# Antibody variants against the anti-sigma F factor antagonist

The target is the anti-sigma F factor antagonist from Bacillota: MQLDFKVKNESLLVNFNGELDHHTAKYVRDKIDEAYADHNTNNIVIDLNNLNFMDSSGIGLLMGRYKIVTQKGGNLSIINVSPRVEKILKMSGILKIVNILDTDQADKFLRE

The starting antibody Fv, with heavy (HC) and light (LC) chains each numbered sequentially: VH: QITLKESGPTLVKPTQTLTLTCTVSGFLLASSMMHWIRQPPGKALEWLGVIVGPEFMFYNAAFMSRLTITKDNSKNQVVLTMNNMDPVDTATYYCARFDDDQLGLLYWGQGTLVTVSS VL: DIQMTQSPSSLSASVGDRVTITCKASQDILDFLAWYQQKPGKAPKLLIYDASIRATGVPDRFSGSGYGTDFTFTISSLQPEDIATYFCQQLYDIPWTFGQGTKLEIK

Co-folded model of the target and the binder:
Amino acid sequence: MQLDFKVKNESLLVNFNGELDHHTAKYVRDKIDEAYADHNTNNIVIDLNNLNFMDSSGIGLLMGRYKIVTQKGGNLSIINVSPRVEKILKMSGILKIVNILDTDQADKFLRE
Amino acid sequence: QITLKESGPTLVKPTQTLTLTCTVSGFLLASSMMHWIRQPPGKALEWLGVIVGPEFMFYNAAFMSRLTITKDNSKNQVVLTMNNMDPVDTATYYCARFDDDQLGLLYWGQGTLVTVSS
Amino acid sequence: DIQMTQSPSSLSASVGDRVTITCKASQDILDFLAWYQQKPGKAPKLLIYDASIRATGVPDRFSGSGYGTDFTFTISSLQPEDIATYFCQQLYDIPWTFGQGTKLEIK
């Protein structure tokens, strides 16, 4: 698992590369929290374009980051989700509180 | 080696609060989505809710006003609390674990029958 | 809420028969459908997920198909141990909902 960070429009863009599961969740959590504190952004945007796999451990991580961001008055959003990962996100209920940005929104965000 | 077991009272009087405990072993509760489901005698299963983390729960709107689900990872316990019980709430209550690979409720407790009667 | 309607409500068949049970969703649920077997006094057992994929250890006489709103569960050659009630479940949206069940009896 590798993470890439970019700051855009008061948002921390987090690009996930690899798999998000119980083996990688602690590393990912610690890195996101460090970057979020360091850049002092309000929002987090999770880019899942390069995510190959996610399980319930990943859901818990995303929900935890949602809580941190909303306590600061910001939002957490998701972009570029695969059909498999979207199914897991939907079954978890997280999509009741977190939005997936559509293709147009994601393309505009990525172009700057 | 994954086990789930419901425990609590089998008889509750109308208006009383039901508390059921699901005790688990063989997996990391902190990383698991845990569900409560009930089945009235001879009727369909009813989904009550899910707890993902200590502060992240989703409830069936039909029960939301009187339902609380909590999770204590250190005790390997998930607790269902349902207020203001009525005879129509008589059912077998199950806890279940969602399976990330087989995308369904793969692991269930044996269930506990709760009768609501005066 | 998404309503799941199962047919038939009960069914009697002989060993070796092909058994078919249908489930209809009140709205499009894609392939977010599971089938369960429940024997008397026991918890449900997951048989099929994603509408068509057998869970681990489930015999290949059990199969599922469908997409959208119409789903079918089949037992290709009924065995004596298949006496049970069978339920479909949608996992597309909360609250998750179950079909009312099909009680299967064997003669």
């Amino acid at each position: 698992m590798q993470l890439d960070f970019k700051v855009k429009n008061e948002s921390l863009l987090v690009n996930f590369n690899g798999e998000l599961d119980h083996h990688t969740a602690k590393y990912v959590r610690d890195k996101i929290d460090e970057a979020y504190a360091d850049h002092n952004t309000n929002n987090i945007v999770i880019d899942l374009n390069n995510l190959n796999f996610m399980d319930s451990s990943g859901i818990g991580l995303l929900m935890g980051r949602y809580k941190i961001v909303t306590q600061k008055g910001g939002n957490l959003s998701i972009i570029n989700v695969s059909p498999r990962v979207e199914k897991i996100l939907k079954m978890s209920g997280i999509l009741k509180i977190v939005n997936i940005l559509d293709t147009d929104q994601a393309d505009k965000f990525l172009r700057e | 080696q994954i086990t789930l077991k419901e425990s609590g009272p089998t008889l509750v009087k109308p208006t009383q609060t039901l508390t059921l405990t699901c005790t688990v072993s063989g997996f990391l509760l902190a990383s698991s989505m845990m569900h409560w489901i009930r089945q009235p005698p001879g009727k369909a299963l009813e989904w009550l809710g899910v707890i993902v983390g200590p502060e992240f729960m989703f409830y069936n709107a039909a029960f939301m006003s009187r339902l609380t689900i909590t999770k204590d990872n250190s005790k390997n316990q998930v607790v269902l609390t349902m207020n203001n019980m009525d005879p129509v709430d008589t059912a077998t209550y199950y806890c279940a674990r969602f399976d990330d690979d087989q995308l369904g409720l793969l692991y269930w407790g044996q269930g506990t029958l709760v009768t609501v009667s005066s | 809420d998404i309503q799941m309607t199962q047919s038939p409500s009960s069914l009697s068949a002989s060993v070796g028969d092909r058994v078919t049970i249908t489930c209809k969703a009140s709205q499009d649920i894609l392939d977010f459908l599971a089938w369960y077997q429940q024997k008397p006094g026991k918890a449900p057992k997951l048989l099929i997920y994603d509408a068509s994929i057998r869970a681990t250890g489930v015999p290949d006489r059990f199969s599922g198909s469908g997409y959208g709103t119409d789903f079918t569960f089949t037992i290709s050659s009924l065995q004596p141990e298949d006496i049970a009630t069978y339920f479909c479940q949608q996992l597309y949206d909360i609250p998750w909902t179950f079909g009312q069940g099909t009680k299967l009896e064997i003669k």

All structures and effects on binding are computed, and none has been measured.

## Around target Asp55 and Ser56

Q: HC Ser31 grazes target Ser56 and Ser57. What does HC S31D do?

A: Predicted binding is about the same, so the starting design remains the parent sequence. The aspartate meets target His22 and hydrogen-bonds to Ser57, perhaps only repaying the cost of shedding water.

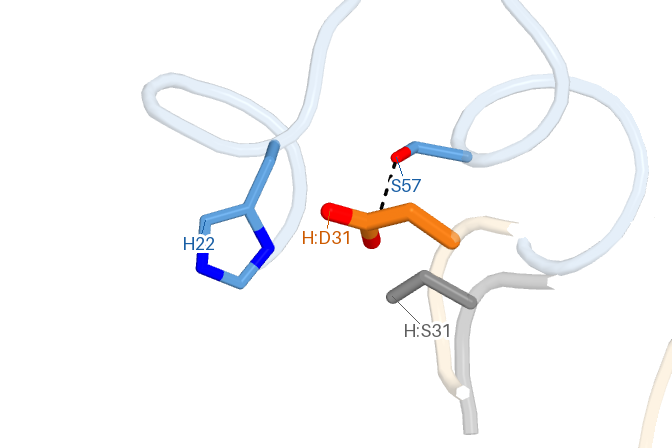
HC S31D beside target His22 and Ser57, with the old side chain gray, the new one orange and target residues blue. Throughout, dashed lines are the polar contacts of just the one model drawn; a bond that most other predictions lack is treated as absent in the text.

Q: HC Asp100 lightly contacts target Asp55 and Arg84. How does HC D100S fare?

A: The predicted effect is neutral, and the mutation is dropped. Serine's backbone hydrogen-bonds to target Arg84, a bond that requires no particular side chain.

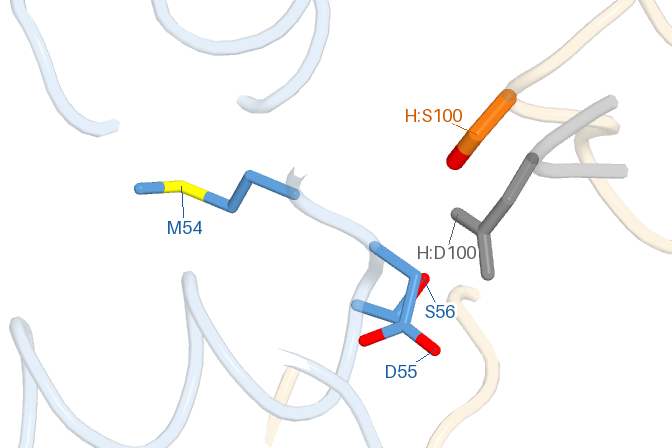
HC D100S near target Met54, Asp55 and Ser56.

Q: What about HC D100L with LC D50A, which replaces an aspartate salt-bridged to target Lys87?

A: The modelled interface holds level, and neither is kept. Leucine contacts target Asp55 and Ile88, while alanine has no stable partner. Added packing may offset the lost bridge.

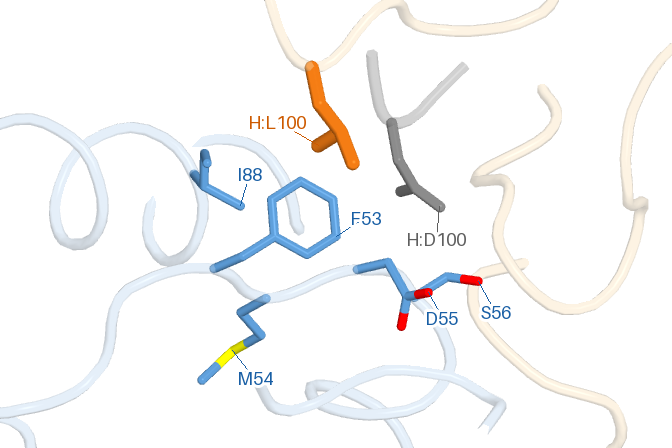
HC D100L among target Phe53, Asp55 and Ile88.

## Target Met91 and its surroundings

Q: LC Trp96 rests against target Met91. What follows from LC W96H?

A: The mutation is predicted to stabilize the complex and joins the parent sequence. Histidine keeps that contact and hydrogen-bonds to the backbone of target Lys90 and Met91. Its smaller ring probably positions a nitrogen where these backbone groups can use it.

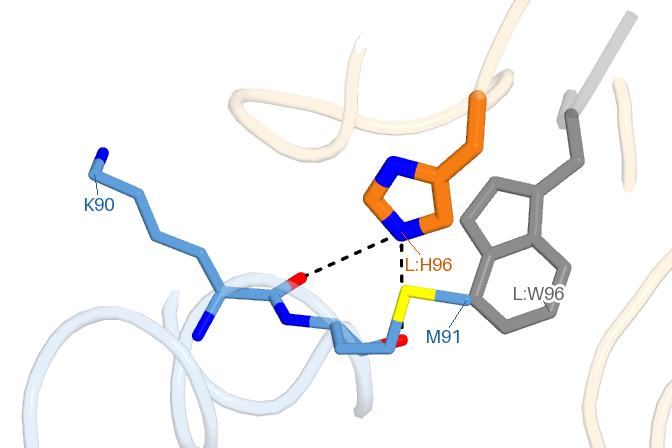
LC W96H beside target Lys90 and Met91.

Q: HC Asp100 now hydrogen-bonds to target Ser56, close to the like-charged Asp55, and LC Asp50 pairs with target Lys87. What does HC D100I/LC D50E do?

A: Predicted binding hardly moves, so the parent sequence stands. Isoleucine reaches target Phe53, and glutamate preserves the salt bridge. Relief from repulsion may balance the lost Ser56 bonds.

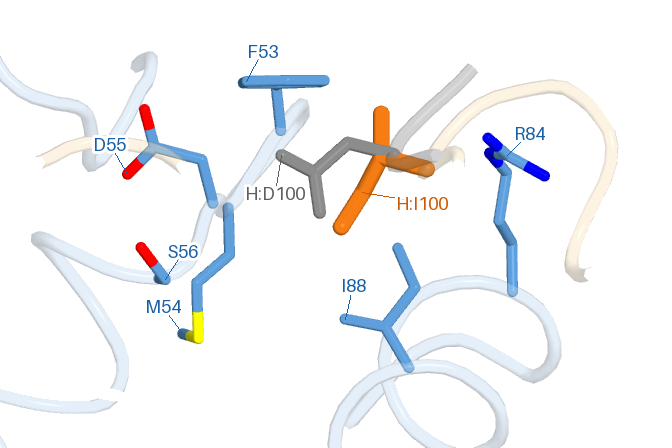
HC D100I among target Phe53, Asp55, Ser56 and Arg84.

Q: LC Phe32 lies along target Glu86, Lys87 and Lys90. How does LC F32L compare?

A: The modelled interaction is similar, and phenylalanine stays. Leucine loses Glu86 but still touches both lysines, suggesting that the aromatic ring is dispensable.

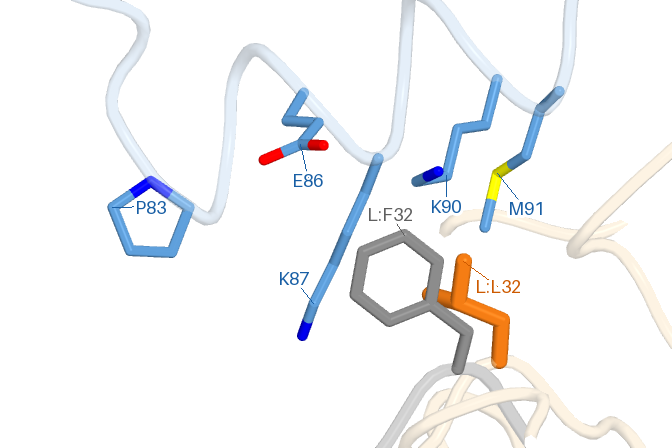
LC F32L near target Glu86, Lys87 and Lys90.

Q: LC Asp93 forms a salt bridge with target Lys96. What happens with LC F32L/D93S?

A: This trial also has a neutral predicted effect and is set aside. Leucine behaves as before, and serine makes no lasting contact, so the bridge seems to contribute little.

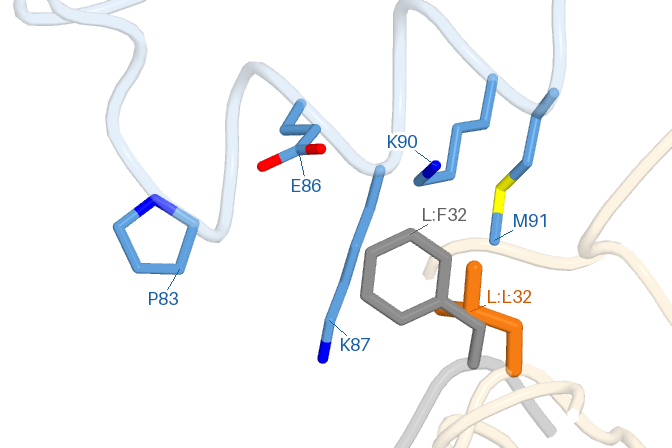
LC F32L with target Lys87, Lys90 and Met91.

Q: LC Ile94 touches target Gly93 and Lys96. What comes of LC I94W?

A: Predicted binding is weaker, so isoleucine remains. Tryptophan also reaches target Met91 and Ser92, but HC His35 and HC Phe58 lose target contacts. The bulky ring may displace its neighbours.

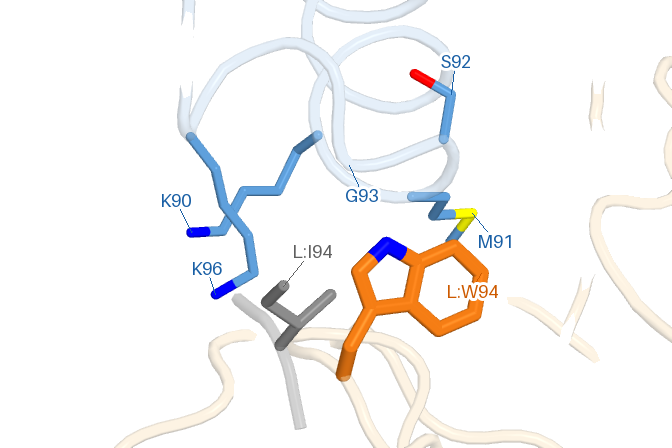
LC I94W beside target Met91, Ser92, Gly93 and Lys96.

## The heavy-chain loops

Q: HC Phe58 contacts target Met63, Ser92 and nearby residues, while HC Asp100 sits by target Asp55 and Ser56. What does HC F58S/D100N bring?

A: The modelled interface improves, and both enter the parent sequence. Serine hydrogen-bonds to the backbone of target Ser92, and asparagine settles against target Phe53 and Ile88. The new bond and the removal of charge repulsion may both help, but neither mutation is tested alone.

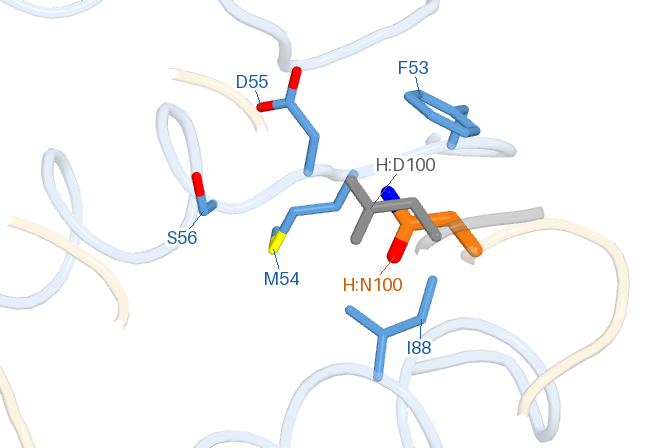
HC D100N among target Phe53, Asp55 and Ile88.

Q: HC Gly53 has no persistent target contact. What is the effect of HC G53T?

A: The modelled interaction gets stronger, and threonine is carried forward. It only brushes target Ser56 and Gly60, so the contacts do not explain the gain.

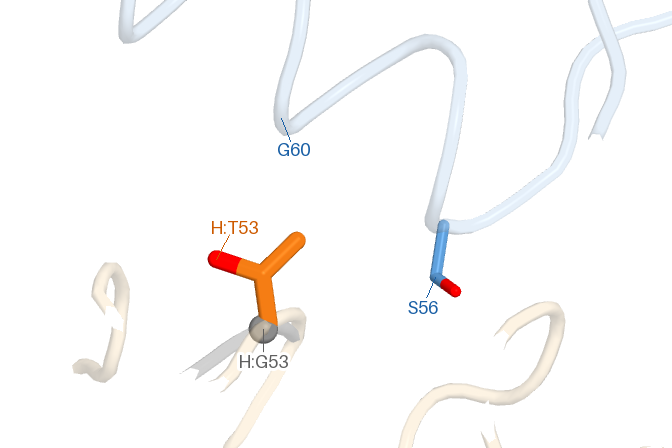
HC G53T near target Ser56 and Gly60.

## Along the target helix from Arg84 to Ser92

Q: LC Asp50 still pairs with target Lys87. How does LC D50W fare?

A: Predicted binding is essentially unchanged, and aspartate stays. Tryptophan spreads over target Pro83, Arg84 and Lys87, apparently trading charge pairing for packing of similar worth.

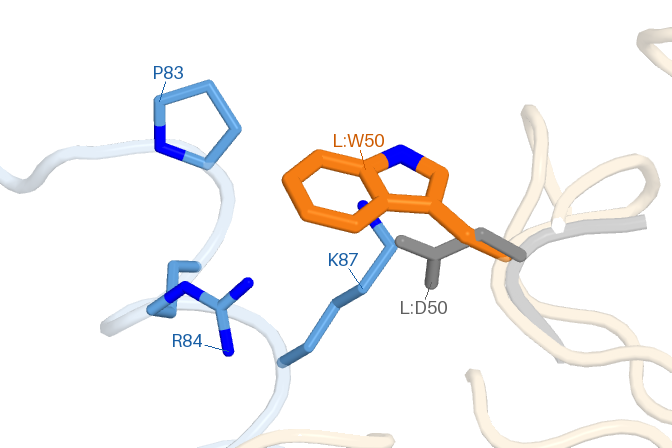
LC D50W beside target Pro83, Arg84 and Lys87.

Q: HC Asn100 contacts target Phe53 and Ile88, and LC Asp50 holds target Lys87. What about HC N100W/LC D50Y?

A: The pair is predicted to destabilize the complex and is discarded. Tryptophan covers more of the target, but HC Ser31 loses a backbone bond to target Ser56. Tyrosine touches Lys87 without a salt bridge. Since LC position 50 tolerates a large ring, crowding at HC position 100 is plausible, though not isolated.

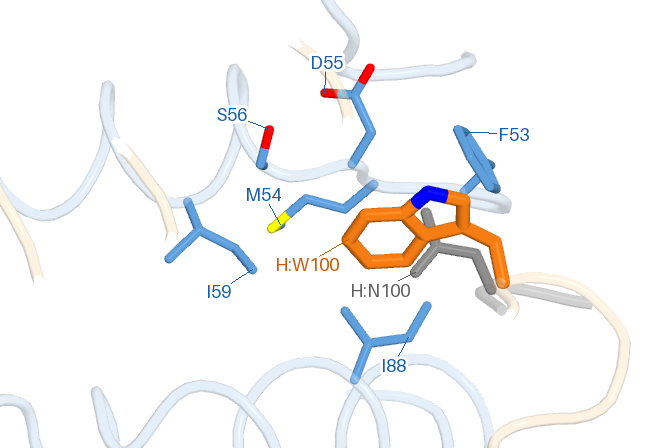
HC N100W among target Phe53, Ser56, Ile59 and Ile88.

Q: HC Phe98 presses against target Ile88 and Met91. What does HC F98M change?

A: The modelled interface deteriorates, so phenylalanine is retained. Methionine reaches only Met91. A flexible chain probably fills this hydrophobic patch less well than a broad ring.

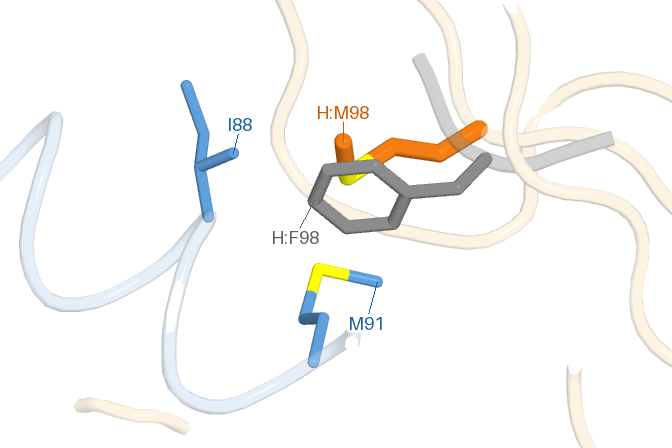
HC F98M beside target Ile88 and Met91.

Q: LC His96 hydrogen-bonds to the backbone of target Lys90 and Met91. What happens on reverting it with LC H96W?

A: The predicted effect is negative, and histidine stays. Tryptophan touches Met91 but makes neither bond, supporting the inference that these bonds matter.

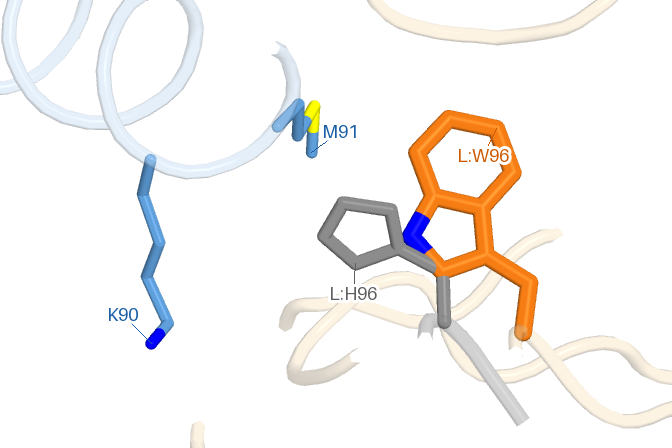
LC H96W beside target Lys90 and Met91.

Q: HC Asp101 holds target Arg84 through a salt bridge and a backbone hydrogen bond. How does HC D101E compare?

A: Little changes in predicted binding, and the parent sequence stands. Glutamate keeps only the bridge, which suggests that the charge suffices.

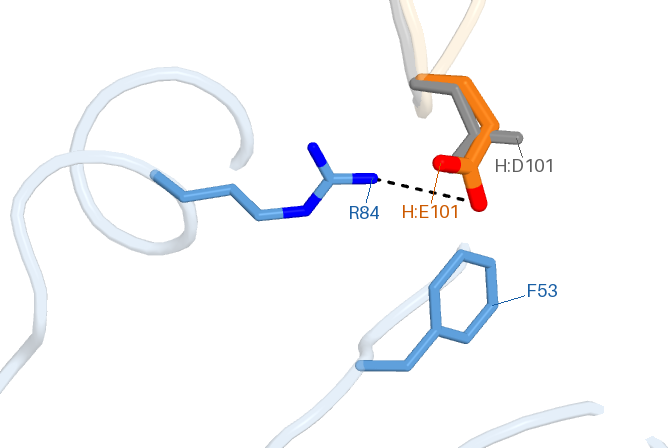
HC D101E near target Phe53 and Arg84.

Q: HC His35 makes glancing contact with target Met91. What follows from HC H35Y?

A: The modelled interaction gets weaker, and the mutation is dropped. Tyrosine also just skims Met91, while HC Met33 loses contact with target Ile59 and Met91. The larger ring may disturb nearby packing.

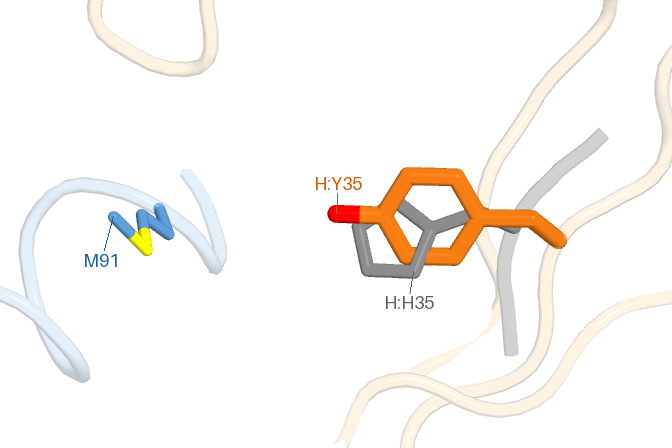
HC H35Y near target Met91.

Q: LC Phe32 and LC Asp50 both touch target Lys87, with the ring also meeting target Glu86 and Lys90. What does LC F32E/D50W do?

A: The modelled interface is comparable, and neither is adopted. Glutamate forms salt bridges with both lysines, while tryptophan covers target Pro83, Arg84 and Lys87. Acid and ring seem able to exchange places here.

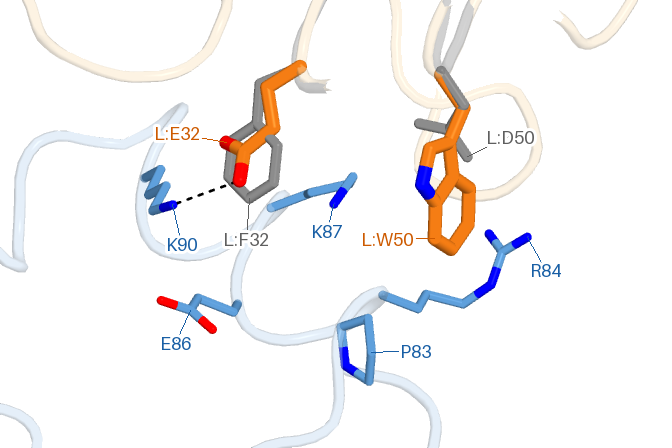
LC F32E/D50W among target Pro83, Arg84, Lys87 and Lys90.

Q: HC Val52 nestles among target Ser56, Ile59 and Ser92, its backbone bonded to Ser56. What does HC V52H do?

A: Predicted binding is much weaker, so valine remains. Histidine hydrogen-bonds to the backbone of target Ser92 but loses Ser56, as do backbone bonds from HC Ala30 and HC Ser31. The larger, polar ring probably distorts this network.

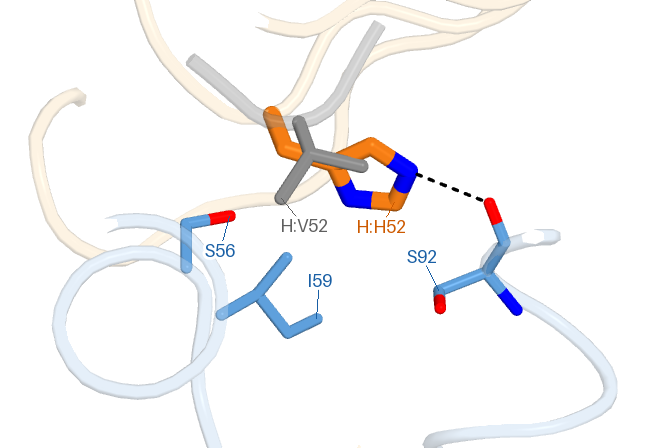
HC V52H among target Ser56, Ile59 and Ser92.

## The whole interface

The best design carries HC G53T/F58S/D100N and LC W96H. Its interface is confidently modelled, and its predicted binding is far stronger than that of the starting design.

Its sequence: VH: QITLKESGPTLVKPTQTLTLTCTVSGFLLASSMMHWIRQPPGKALEWLGVIVTPEFMSYNAAFMSRLTITKDNSKNQVVLTMNNMDPVDTATYYCARFDNDQLGLLYWGQGTLVTVSS VL: DIQMTQSPSSLSASVGDRVTITCKASQDILDFLAWYQQKPGKAPKLLIYDASIRATGVPDRFSGSGYGTDFTFTISSLQPEDIATYFCQQLYDIPHTFGQGTKLEIK

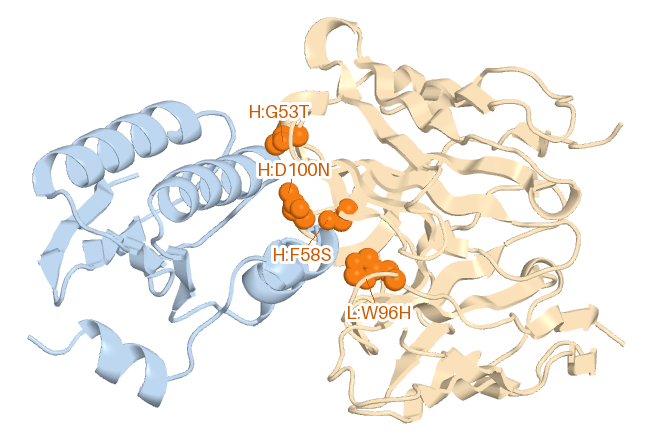
The final complex, with the target pale blue, the binder pale orange and side chains that differ from the start as orange spheres.

The predictions favor hydrophobic cover over target Ile88 and Met91, bordered by hydrogen bonds to the target backbone. Phenylalanine suits HC position 98, working beside HC Met33, and histidine suits LC position 96. Near target Ser56 and Ile59, they favor a compact valine at HC position 52 and threonine at 53. Small, neutral polar residues at HC positions 58 and 100 are favored as a pair.

Target Arg84, Lys87, Lys90 and Lys96 appear less selective. Acids can pair with them, but LC positions 32 and 50 accept either acidic or hydrophobic side chains, and extra salt bridges bring no clear predicted gain.

The main thing to avoid is added bulk at HC positions 35 and 52, LC positions 94 and 96, and possibly HC position 100. A larger residue can touch more of the target yet weaken predicted binding, probably by costing its neighbours their contacts.